The target is human Pleckstrin homology-like domain family B member 1 (PHLDB1).

Target sequence: SKVCRGYLVKMGGKIKSWKKRWFVFDRLKRTLSYYVDKHETKLKGVIYFQAIEEVYYDHLRSAAKKRFFRFTMVTESPNPALTFCVKTHDRLYYMVAPSAEAMRIWMDVIVTGAE

Starting nanobody, numbered sequentially along its chain: EVQLVESGGGLVQPGGSLRLSCAASGFDFELYIMSWVRQAPGKGLEWIGQIYVHGSTNYNPSLKSLVTISRDNSKNTLYLQMNSLRAEDTATYYCARDIKFIKNPKTGETTWYMDVWGQGTTVTVSS

All structures and binding outcomes here are computed predictions, not measurements.

## Tyr32 and Val53

The first mutant changes the nanobody's tyrosine 32 to methionine in CDR1 and valine 53 to tyrosine in CDR2. It is probably disfavored by the calculation, so the starting design stays.

Met32 keeps the tyrosine's contact with target Tyr57 and also reaches Leu60. In CDR2, Val53 rests against Arg104 and Asp108 on a target helix, and its backbone hydrogen-bonds to Asp108. The larger Tyr53 trades Asp108 for the target's Ile105, and the neighboring binder residue His54 loses its backbone bond to Asp108 too. That may be the cost, though the two mutations are not tested separately.

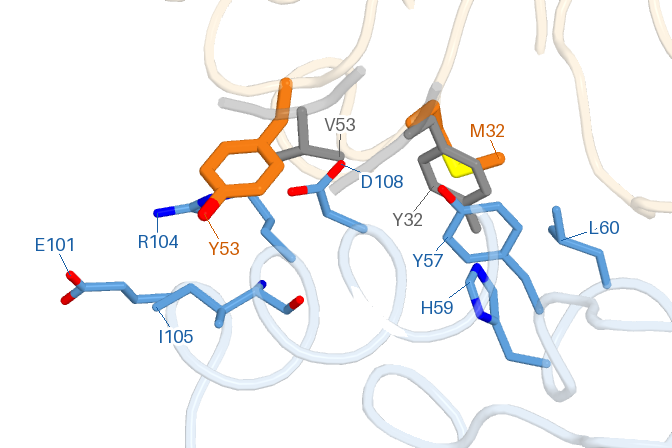
Tyrosine 32 to methionine and valine 53 to tyrosine, with old side chains in gray, new ones in orange, and target residues including Tyr57, Arg104 and Asp108 in blue. In every panel, a dashed line is a polar contact in that particular model; a bond that most other predictions lack is treated as absent in the text.

## Val53 and Lys103

Next, valine 53 to asparagine is paired with lysine 103 to tyrosine in CDR3. The calculation strongly disfavors the pair against the starting design.

The binder's Lys103 hydrogen-bonds to the backbone of target Phe49 and Ala114, while its own backbone pairs with that of target Glu53. Tyrosine would struggle to imitate a flexible amine reaching between carbonyls. However, the mutant cannot be placed reliably on the target, and either mutation could be responsible.

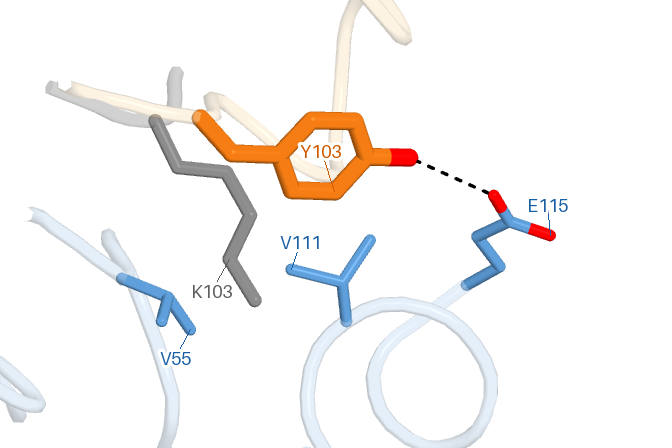
Lysine 103 to tyrosine, with the old binder overlaid on the new pose near target Val55, Val111 and Glu115.

## Glu30 and Val53

This mutant combines glutamate 30 to aspartate in CDR1 with valine 53 to threonine. It is strongly favored by the calculation and becomes the best design so far, carrying both mutations forward.

Threonine is shaped like valine but has a hydroxyl in place of a methyl. Thr53 keeps valine's contacts and adds hydrogen bonds to target Asp108 and the backbone of Arg104. Asp30 meets that arginine through a backbone hydrogen bond in this model, where Glu30 makes a salt bridge. Extra bonding without extra bulk at position 53 is a plausible explanation, but the result belongs to the pair.

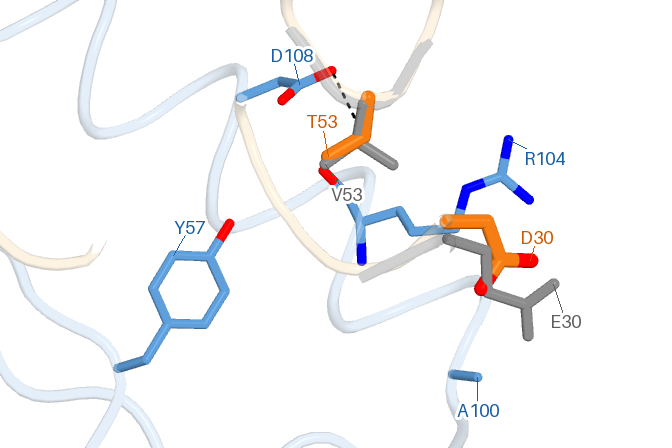
Glutamate 30 to aspartate and valine 53 to threonine, beside target Ala100, Arg104 and Asp108.

## Glutamate at position 31

Changing leucine 31 to glutamate in CDR1 is heavily disfavored relative to the best design so far.

Leu31 nestles among the target's Leu82, Ala100, Met103 and Arg104, with its backbone hydrogen-bonded to target Tyr57. With Glu31, the nanobody adopts a different pose, and the new side chain only grazes target His59 and Ala81. Burying a charge in a largely hydrophobic patch is expensive, which may explain the move.

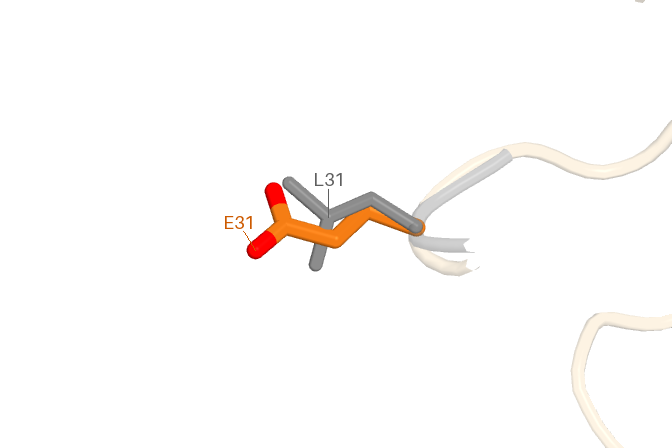
Leucine 31 to glutamate, with the old binder overlaid on the new pose and no target residue close enough to draw.

## Isoleucine at position 32

One step along CDR1 comes tyrosine 32 to isoleucine, which the calculation disfavors by a wide margin.

Both side chains touch target Tyr57, so the contact at this position does not explain the result. The neighbors may: binder Leu31 slips away from target Leu82 and Met103, and binder Ile33 loses its backbone hydrogen bond to Tyr57. Isoleucine branches close to the backbone and could reshape the loop. Gains elsewhere, including contacts with target Leu60, evidently do not compensate.

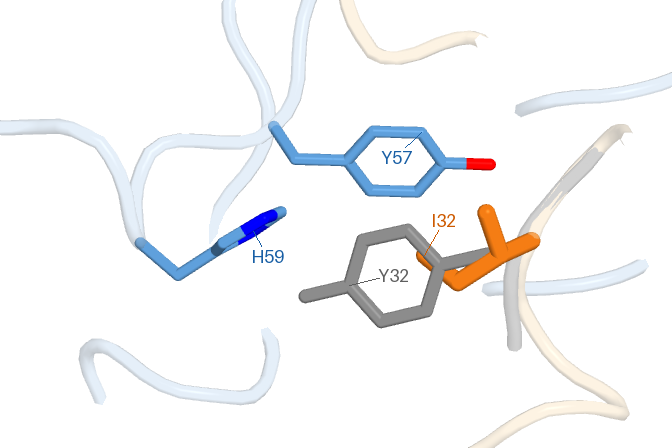
Tyrosine 32 to isoleucine, next to target Tyr57 and His59.

## Arginine at position 50

In CDR2, glutamine 50 to arginine is strongly favored by the calculation and joins the best design so far.

Gln50 only brushes the target's Glu115. Arginine is longer and positively charged, and it forms a salt bridge with that glutamate. The binder's Tyr52 gives up contact with target Asp108 and Val111, but the new charge pairing appears to be worth considerably more.

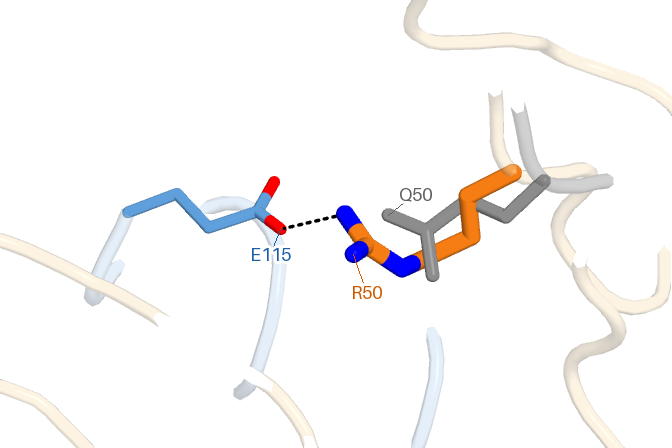
Glutamine 50 to arginine, shown with target Glu115.

## Serine at position 101

The next mutant changes phenylalanine 101 to serine in CDR3. Compared with the Arg50 design, it is sharply disfavored.

Phe101 does two jobs. Its backbone pairs with Val55 on a target strand, and it lies against the target's Val55, Ala114 and Glu115. The serine mutant yields no dependable model of the complex. Serine could make the same backbone bond in principle, so the missing ring is the likelier problem.

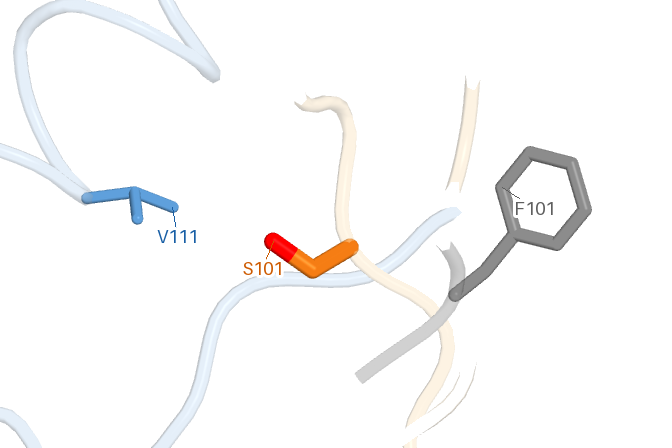
Phenylalanine 101 to serine, with the old binder superimposed on the new pose near target Val111.

## Glutamate at position 101

At the same site, phenylalanine 101 to glutamate is also strongly disfavored by the calculation.

Again the nanobody's placement is too uncertain to read new contacts. Glutamate is longer than serine, but it offers no broad nonpolar face to target Val55 and Ala114, and it would bring negative charge near target Glu115. Together, the two mutants suggest a need for hydrophobic bulk here.

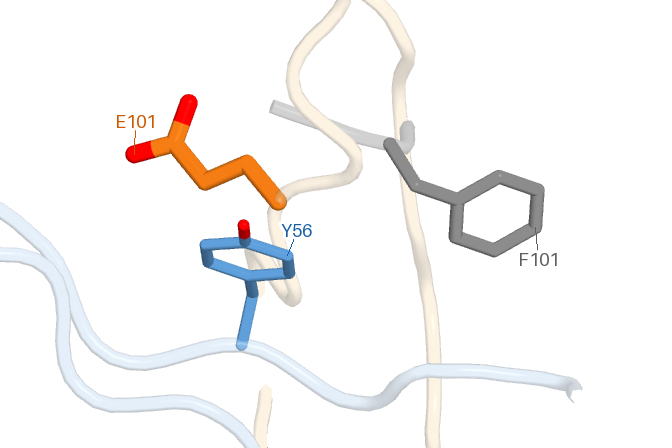
Phenylalanine 101 to glutamate, with the old binder superimposed on the new pose near target Tyr56.

## Tyrosine at position 31

Back in CDR1, the mutation is leucine 31 to tyrosine. The calculation strongly disfavors it.

Tyr31 keeps the backbone bond to target Tyr57 and the contact with Ala100, but loses Met103. The binder's Ile33 and Ile99 also lose their backbone bonds to Tyr57. The ring may be too large for the patch, nudging both CDR1 and CDR3 out of position. Considered alongside glutamate, it suggests that both size and nonpolar character matter here.

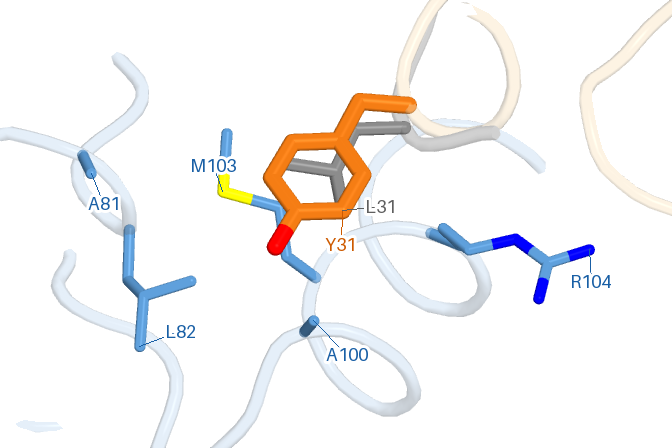
Leucine 31 to tyrosine, among target Leu82, Ala100, Met103 and Arg104.

## Arginine at position 54

Changing histidine 54 to arginine in CDR2 is favored by the calculation, and this mutant becomes the best design so far.

His54 hydrogen-bonds to the target's Glu101 and Asp108 and leans on its Arg104 and Ile105. Arg54 lets go of Glu101 and Arg104, keeps Ile105 and the backbone bond to Asp108, and forms a salt bridge with Asp108. Binder Tyr52 also regains target Val111. As at position 50, the likely benefit is a positive charge that reaches an acidic target side chain.

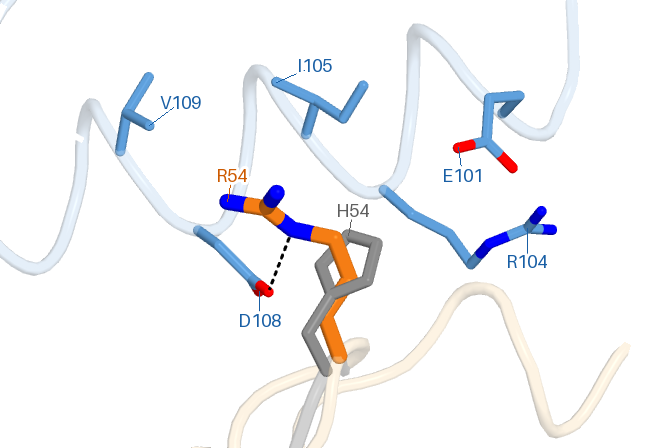
Histidine 54 to arginine, alongside target Glu101, Arg104, Ile105 and Asp108.

## Tryptophan at position 30

With Arg54 in place, aspartate 30 to tryptophan is neither favored nor disfavored to any clear degree, so aspartate stays.

In the best design so far, Asp30 forms a salt bridge with target Arg104. Trp30 instead lies against target Ala100 and Arg104 and bonds to the arginine through its backbone. Next door, binder Leu31 exchanges target Leu82 and Met103 for Arg104. The gains and losses seem to cancel.

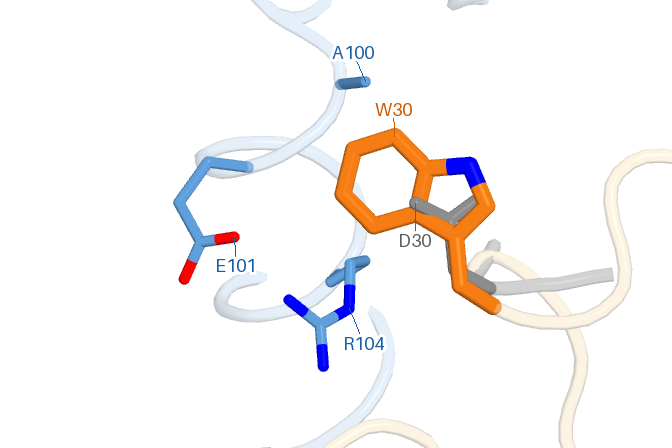
Aspartate 30 to tryptophan, near target Ala100, Glu101 and Arg104.

## Leucine at position 33

For isoleucine 33 to leucine in CDR1, the calculation shows no real preference, and the mutation is not kept.

Ile33 has a backbone hydrogen bond to target Tyr57, whereas Leu33 makes only glancing contact with the target's Tyr57, Asp108 and Val111. Meanwhile, the binder's Tyr32, Arg97 and Ile99 pick up contact with target Leu60. A similar hydrophobic side chain seems to allow a roughly even trade.

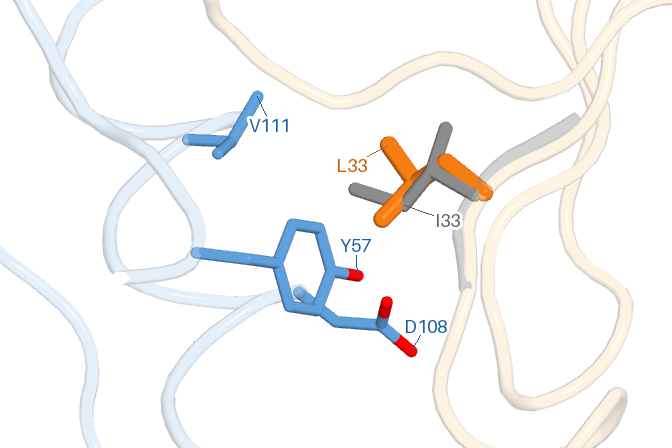
Isoleucine 33 to leucine, with target Tyr57, Asp108 and Val111.

## Glutamine at position 30

Aspartate 30 to glutamine comes out about level in the calculation, leaving the best design so far unchanged.

Gln30 replaces the salt bridge to target Arg104 with a backbone hydrogen bond and close contact to the same residue. Like tryptophan, it suggests that a negative charge is optional here when Arg104 is engaged in another way.

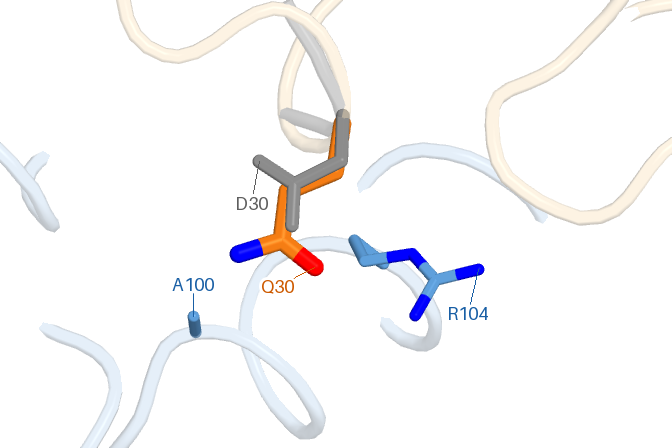
Aspartate 30 to glutamine, beside target Ala100 and Arg104.

## Lysine at position 33

Changing isoleucine 33 to lysine is heavily disfavored by the calculation, so isoleucine stays.

No trustworthy pose emerges, leaving the fate of the backbone bond to target Tyr57 unknown. Since leucine is tolerated, the trouble may be a long, charged side chain in a spot suited to a nonpolar one.

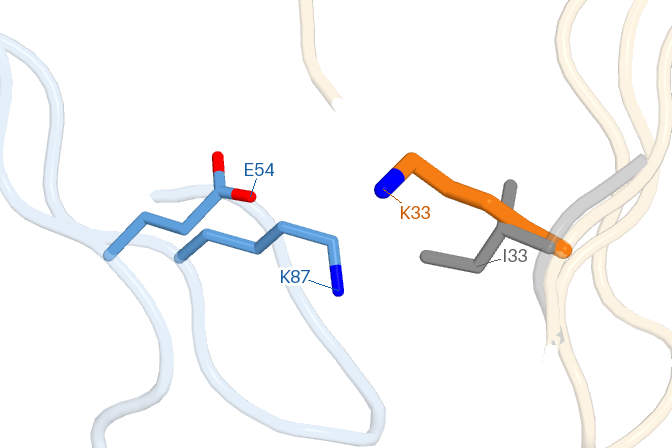
Isoleucine 33 to lysine, with the old binder overlaid on the new pose near target Glu54 and Lys87.

## What the predictions favor

The best design overall carries glutamate 30 to aspartate, glutamine 50 to arginine, valine 53 to threonine and histidine 54 to arginine. The calculation strongly favors it over the start, and its interface is predicted with confidence.

Final sequence: EVQLVESGGGLVQPGGSLRLSCAASGFDFDLYIMSWVRQAPGKGLEWIGRIYTRGSTNYNPSLKSLVTISRDNSKNTLYLQMNSLRAEDTATYYCARDIKFIKNPKTGETTWYMDVWGQGTTVTVSS

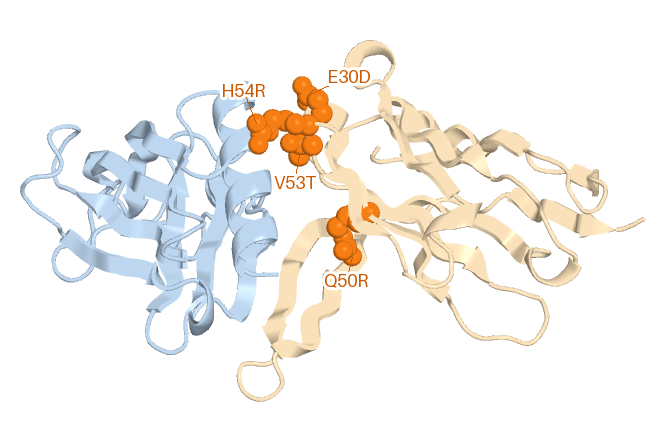
The whole final complex, with the target in pale blue, the binder in pale orange and side chains that differ from the start as orange spheres.

The predictions favor a binder that holds both a strand and a helix of PHLDB1. Along the strand, the backbones of binder Ile99, Phe101 and Lys103 pair with target Tyr57, Val55 and Glu53, while binder Lys100 forms a salt bridge with target Glu54. CDR1 adds backbone bonds to Tyr57. Around these bonds, the preferred binder side chains are leucine at 31, tyrosine at 32, isoleucine or leucine at 33, and phenylalanine at 101.

Along the helix and just past its end, the predictions favor positive charge facing the target's acids. Binder Arg54 pairs with Asp108, and Arg50 pairs with Glu115 when introduced, although that bridge is not among the final model's main contacts. A compact hydrogen-bonding threonine appears to suit binder position 53, though it is never tested alone. Position 30 is permissive, accepting aspartate, glutamine or tryptophan.

The changes to avoid in the binder, by these predictions, are a charge or a bulky ring at 31, isoleucine at 32, lysine at 33, and a small or acidic replacement for the ring at 101.